User: An arginine on a strand of the target, a cysteine proteinase inhibitor from the grass family (Poaceae), sits among acidic side chains of a 79-residue minibinder.

The target sequence is: MAEAAHGGGLRGRGVLLGGVQDAPAGRENDLETIELARFAVAEHNAKANALLEFEKLVKVRQQVVAGCMHYFTIEVKEGGAKKLYEAKVWEKAWENFKQLQEFKPAA

The starting design is: SLYIELEEPIRYDKDKNIVYGTVHFKPEINGEPLTETFKVELNVKTRELKVLGVDVNLMSAQIRNAIRMLILEELADQQ

Here is the predicted structure of the unmutated complex.
């Protein structure tokens, strides 16, 4: 990724970062990360008039953007049944910014 | 993805061992280009990075290391 940007004839020196990767082990138990996953469920509920209950943050992947794009697998309770959802949350921690980008049932 | 671009030239203060520069963050979010610009300072002896107006510890290690490497590569080219 990074090497391609140096050869492109760009004004100034640059590097390209990307790729979705698993978060470091234990990130699913990190309280601040769990709060972002709770935010994702709350945002979805508000936007979709849904009543999902956050149960557990199951998996975290991440991608470098301006900040971090978090890819969460979240266990929720929906109508009394446990179900898995996937969420994308864009976070720029340095400006206390977060935004839900996507929320959908897991395959 | 995130493209990080360092403006040339950088300014090096040899007495303080600090390089001053400007970086542009050009992420692609849902196919939409965005640009965010930061003034940065790198101490070349300690490798301490400052991003003005930002608690740099809230940036990922990947982003911090990319900024450091861009600065150090440009410094080497400018002599």
């Amino acid at each position: 990724m990074a090497e391609a940007a140096h050869g492109g004839g760009l004004r100034g020196r640059g590097v390209l970062l990307g790729g979705v990767q698993d978060a470091p082990a234990g990130r699913e138990n990190d309280l601040e990360t769990i709060e972002l996953a709770r935010f994702a469920v709350a945002e979805h509920n508000a936007k979709a008039n849904a009543l999902l209950e956050f149960e557990k943050l199951v998996k975290v992947r991440q991608q470098v953007v301006a900040g971090c794009m978090h890819y969460f697998t979240i266990e929720v309770k929906e109508g009394g049944a446990k179900k898995l959802y996937e969420a994308k949350v864009w976070e720029k921690a340095w400006e206390n910014f977060k935004q839900l980008q996507e929320f959908k049932p897991a395959a | 993805s995130l493209y990080i671009e360092l403006e040339e030239p950088i300014r090096y203060d040899k007495d303080k061992n600090i390089v001053y520069g400007t970086v542009h963050f050009k992420p692609e979010i849902n196919g939409e280009p965005l640009t965010e610009t930061f003034k940065v300072e790198l101490n070349v002896k300690t490798r301490e990075l400052k991003v003005l107006g930002v608690d740099v510890n809230l940036m990922s290690a990947q982003i911090r290391n990319a900024i450091r490497m861009l600065i150090l590569e440009e410094l080497a080219d400018q002599q």

How do the two fit together?

Model: Everything said here about structure and binding comes from computed predictions, not measurements. That arginine is target Arg13, which forms salt bridges with Glu73, Glu74 and Asp77 on the binder's helix. Binder Leu2, Ile4 and Leu6 pair backbone to backbone with target Leu17, Val15 and Arg13. Binder Ile29 and Leu34 rest against target Trp90, while binder Phe38, Val54, Leu58 and Met59 gather around target Trp94.

User: What happens with E8A, L58I and E73D together?

Model: Computed binding goes down, and the starting design stays. In that design, binder Glu8 touches target Gly12, Leu58 lies against target Ala93 and Trp94, and Glu73 pairs with target Arg13. A shorter aspartate may reach the arginine less easily, but the variant has no reliable modelled position, and no single swap can be blamed.

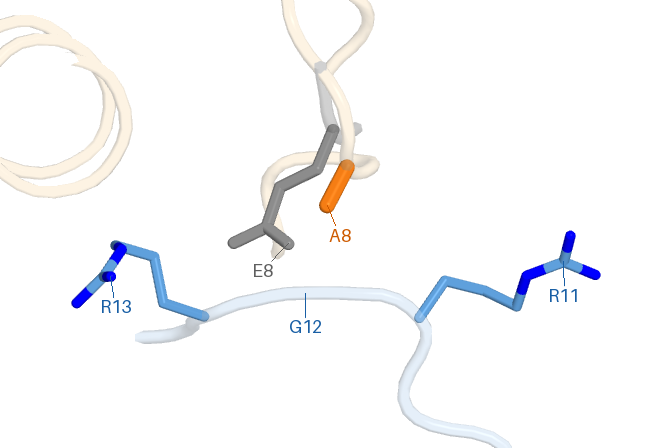
The E8A swap near target Arg11, Gly12 and Arg13, with the old side chain gray, the new one orange and target residues blue. Dashes in these pictures mark polar contacts in a single prediction; some don't hold up in repeat predictions, and the text doesn't count them.

User: And L34H alone?

Model: L34H gives a better predicted binder and becomes the best design so far. On the binder's fourth strand, histidine touches target Trp90 as leucine did, and binder Asn30 gains a hydrogen bond to target Lys88. A flat, partly polar ring may suit the tryptophan's surroundings.

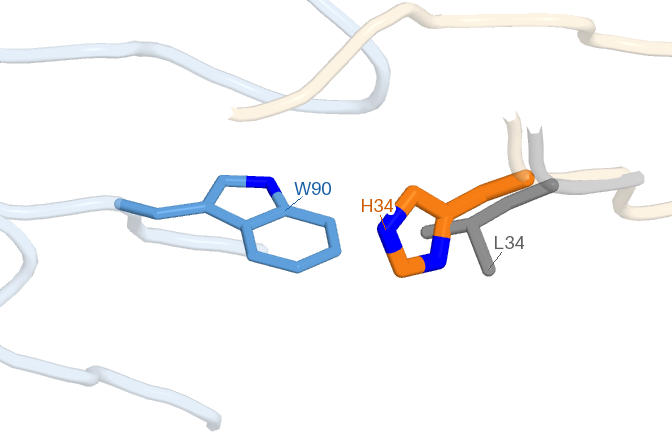
The L34H swap beside target Trp90.

User: What about adding L2M, I29Q and E73Q?

Model: Computed binding falls sharply, so these swaps are dropped. Beforehand, binder Leu2 covers target Val64, Val65 and Ala66, and Ile29 meets target Val65, Met69 and Trp90. The new contacts are too uncertain to describe. Plausibly, glutamine is too polar for the patch at position 29, and at position 73 it lacks the charge to pair with target Arg13.

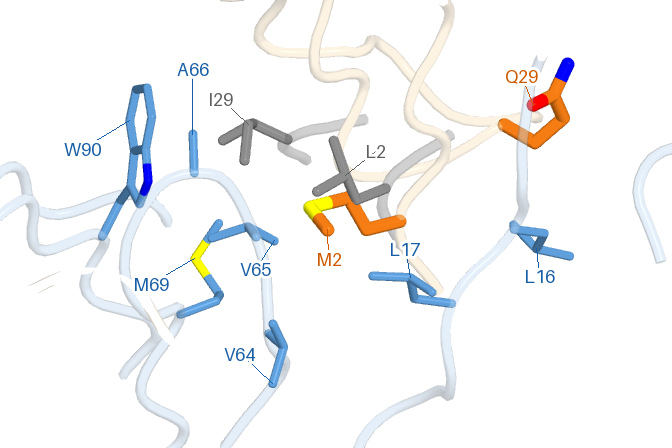
L2M and I29Q among target Leu16, Leu17, Val64, Val65, Ala66, Met69 and Trp90.

User: How does F25L fare?

Model: Computed binding is about the same, and Phe25 stays. This third-strand binder residue touches target Ala66 and Trp94, whereas leucine reaches only Ala66. Binder Leu2 and Ile4 pick up contact with target Leu17, which may offset the loss.

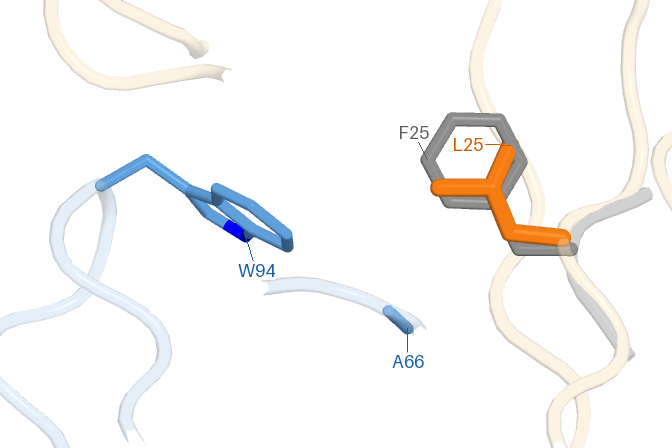
F25L with target Ala66 and Trp94.

User: What do E8R, H34F and Q62G do?

Model: They make a much poorer predicted binder, which cannot be placed with confidence and is set aside. In the best design so far, binder Glu8 touches target Gly12, His34 meets target Trp90, and Gln62 only grazes target Leu17 and Val64. The new arginine might be repelled by target Arg11 and Arg13, and glycine might loosen the binder's helix, but the effects are not separated.

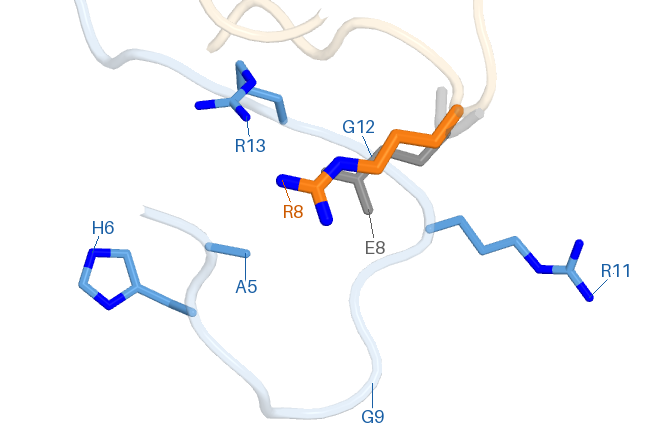
E8R near target Ala5, His6, Gly9, Arg11, Gly12 and Arg13.

User: And the variant with H24Y, I29A and N30G?

Model: Computed binding drops steeply, and none is kept. Binder His24 has no lasting target contact, but Ile29 sits on the hydrophobic patch around target Trp90, and Asn30 hydrogen-bonds to target Lys88 and Gln101. Trimming those two side chains probably removes useful contacts, though no dependable complex emerges to confirm it.

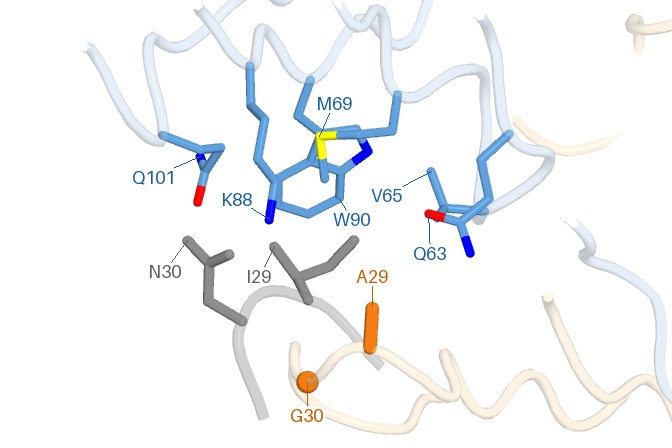
I29A and N30G, laid onto the earlier design's pose, near target Val65, Met69, Lys88, Trp90 and Gln101.

User: What if L2P is paired with F25L?

Model: The pair yields a poorer predicted binder with an uncertain placement, so it is dropped. Binder Leu2 had hydrogen-bonded to the backbone of target Leu17, and both Leu2 and Phe25 had touched target Ala66. Since F25L alone makes little difference, the cost seems to come from the proline or from the combination.

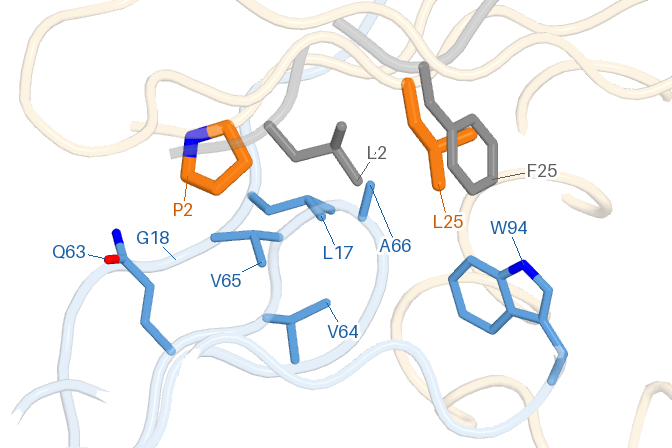
L2P and F25L with target Leu17, Gln63, Val64, Val65, Ala66 and Trp94.

User: How about E7D?

Model: Computed binding is essentially unchanged, and Glu7 stays. Neither acid holds a steady contact with the target from this binder loop, which may be why the length matters little.

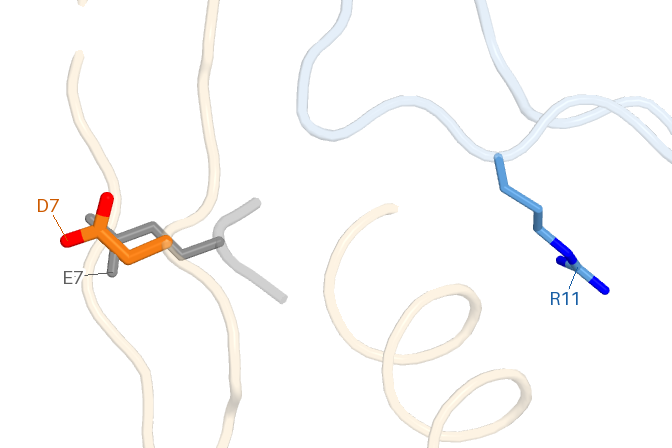
E7D near target Arg11.

User: What comes of L2P, E8P and P27Q?

Model: Computed binding goes up greatly, and all three join His34 in the best design so far. Binder Pro2 keeps the backbone hydrogen bond to target Leu17 and now lies against target Leu17, Gln63 and Val65, leaving Val64 and Ala66. Binder Pro8 touches target Gly12 as glutamate did. On the third strand, Gln27 retains contact with target Val65 and hydrogen-bonds to the backbone of target Ala66.

The binder also shifts. Its Ile4 reaches target Leu17 and its Glu5 hydrogen-bonds to the backbone of target Gly12, while its Tyr3 loses target Gly14 and Val15 and its Ile29 loses target Val65. New hydrogen bonds and stiffer loops may both help, but no swap earns the credit alone, especially as L2P also appears in a poorer predicted binder.

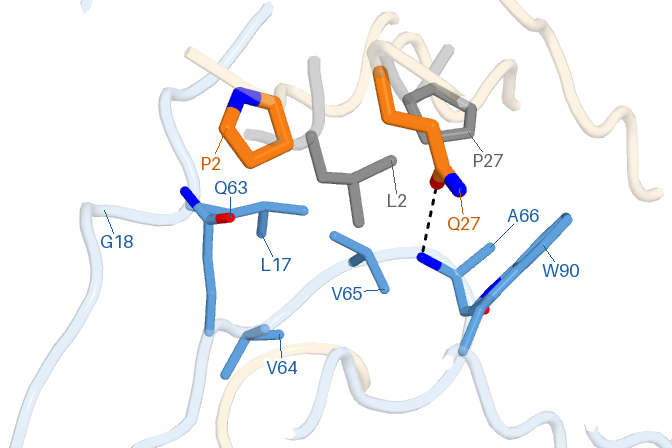
L2P and P27Q with target Leu17, Gln63, Val64, Val65, Ala66 and Trp90.

User: From there, what about P2E and D77K?

Model: This is a far poorer predicted binder, with no trustworthy arrangement on the target, and it is discarded. Binder Pro2 had nestled against target Leu17, Gln63 and Val65, a largely nonpolar spot that may not welcome glutamate. Binder Asp77 had formed a salt bridge with target Arg13, which lysine would be expected to repel. Either swap could be responsible.

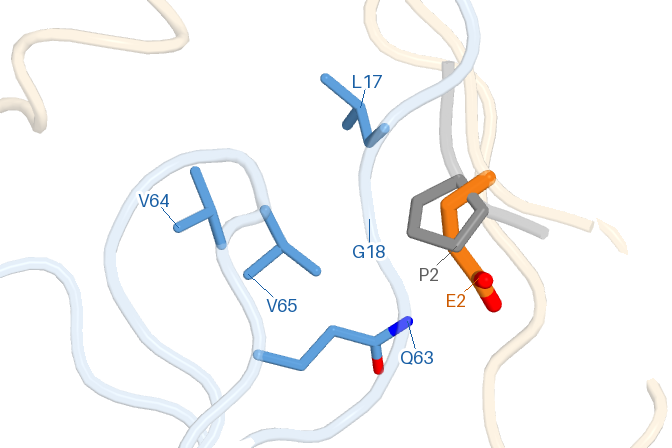
P2E beside target Leu17, Gly18, Gln63, Val64 and Val65.

User: And K26N with E36Y?

Model: Computed binding goes down a long way, so neither is carried forward. Binder Lys26 makes no regular target contact. Glu36, on the binder's fourth strand, touches target Ala66 and Trp90 and forms a salt bridge with target Lys92, despite the like charge of target Glu95 nearby. Losing that bridge is a reasonable explanation, although the variant's own contacts are unresolved.

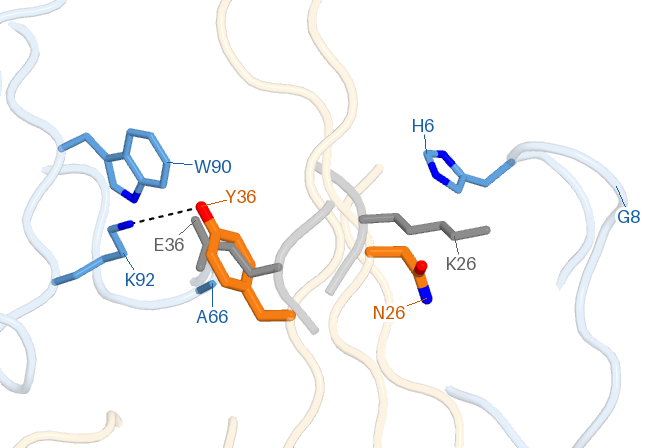
E36Y and K26N with target His6, Gly8, Ala66, Trp90 and Lys92.

User: What do N30Q and E36I give?

Model: They give a much poorer predicted binder and are left behind. Binder Gln30 rests on target Gln101, which Asn30 only brushes in the best design so far. Binder Ile36 keeps target Ala66 but loses Trp90 and the salt bridge to Lys92. Both variants that replace Glu36 suffer heavily, suggesting that the acid matters, though neither changes it alone.

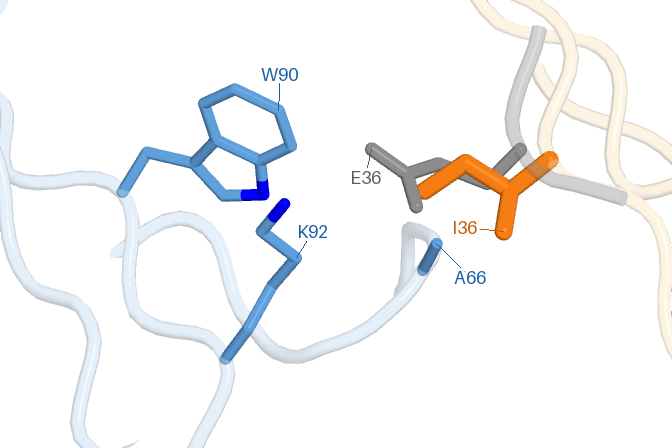
E36I near target Ala66, Trp90 and Lys92.

User: How does P8N turn out?

Model: Computed binding holds roughly level, and Pro8 remains. Asparagine in this binder loop only skims target Gly12, where proline sits closer. Neither that contact nor the rigid ring seems essential.

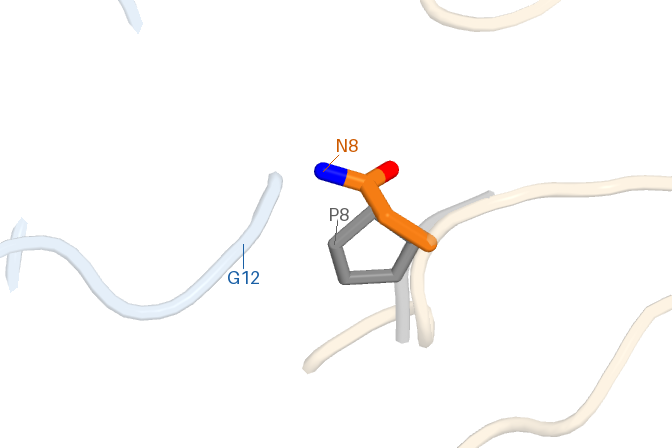
P8N beside target Gly12.

User: What about Q27Y?

Model: With Q27Y, computed binding plunges, so Gln27 stays. Tyrosine touches target Val65, Ala66 and Trp90 but gives up the hydrogen bond to the Ala66 backbone. Binder His34 loses target Trp90, Pro2 loses target Val65, and Glu5 loses its hydrogen bond to target Gly12, although Asn30 gains one to target Gln101. The bulky ring appears to unsettle its neighbours as well as removing a polar anchor.

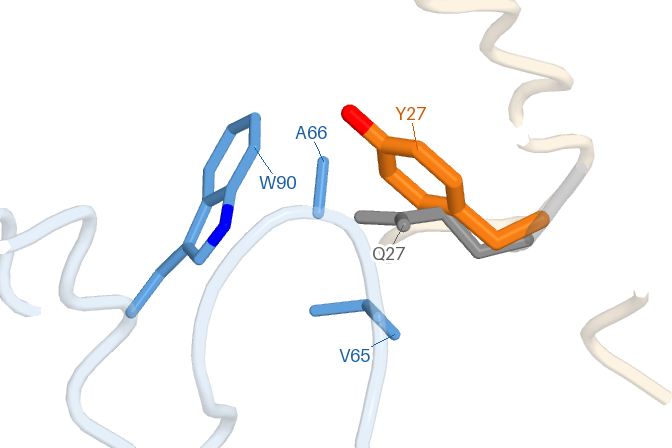
Q27Y with target Val65, Ala66 and Trp90.

User: And S60E?

Model: The variant is about as good a predicted binder, and Ser60 is retained. Serine in this binder loop just brushes target Val64, and glutamate just brushes target Gly67 and Cys68, so the position looks peripheral. Binder Gln27 loses its contact with target Val65 at no evident cost.

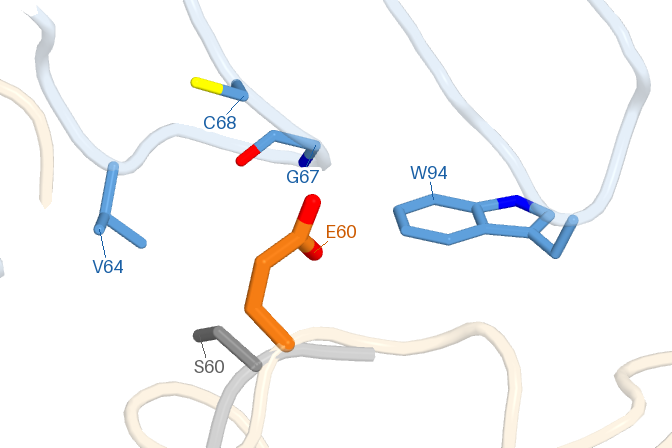
S60E near target Val64, Gly67, Cys68 and Trp94.

User: What does L6E do?

Model: It lowers computed binding, and Leu6 stays. Leucine on the binder's first strand shares a backbone hydrogen bond with target Arg13, whereas glutamate hardly reaches that residue and forms no salt bridge. Binder Glu5 and Pro8 lose packing against target Gly12, and Glu36 loses target Trp90. New contacts from binder Asn30 to target Gln101 and binder Ala66 to target Val15 apparently do not make up for the disturbed strand pairing.

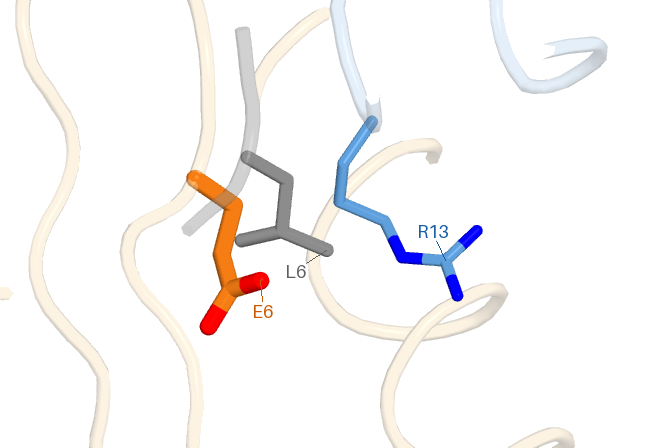
L6E beside target Arg13.

User: How about K26Y with I29L?

Model: Computed binding goes up, making this the best design so far. Both positions lie on the binder's third strand. Position 26 has no persistent target contact before or after, and Leu29 touches target Trp90 as isoleucine did. The contacts do not explain the gain or show which swap supplies it.

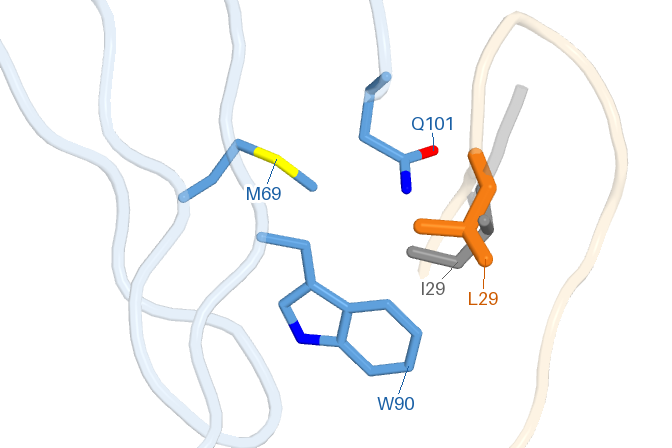
I29L with target Met69, Trp90 and Gln101.

User: Which design is best overall?

Model: It is that variant, a far better predicted binder than the start, carrying L2P, E8P, K26Y, P27Q, I29L and L34H.

Its sequence is: SPYIELEPPIRYDKDKNIVYGTVHFYQELNGEPHTETFKVELNVKTRELKVLGVDVNLMSAQIRNAIRMLILEELADQQ

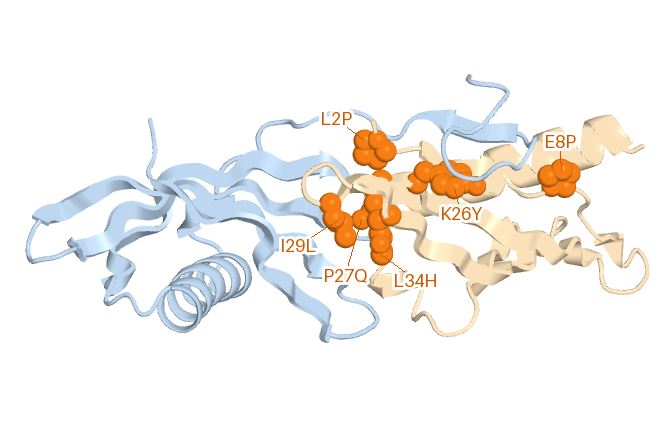
The whole final complex, with the target pale blue, the binder pale orange and side chains that differ from the start as orange spheres.

User: So what does this target want from a binder?

Model: The predictions favor a strand that pairs with target Arg13, Val15 and Leu17 through binder positions 6, 4 and 2, held in the final design by leucine, isoleucine and proline. They favor glutamine at binder position 27 to hydrogen-bond with the backbone of target Ala66, and histidine at 34 with an aliphatic side chain at 29 against target Trp90. Acids appear useful at binder position 36 for target Lys92, and at 73, 74 and 77 for target Arg13, though no swap tests them singly. Hydrophobic binder residues 38, 54, 58 and 59 cover target Trp94 in both the starting and final models, but their alternatives are largely unexplored.

Binder positions 7, 8 and 60 tolerate the single swaps tried, as does leucine at 25. The predictions most directly disfavor tyrosine at 27 and glutamate at 6. With less certainty, because those swaps come in groups, they also argue against a small or polar residue at 29 and against removing or reversing the charges that face target Arg13 and Lys92.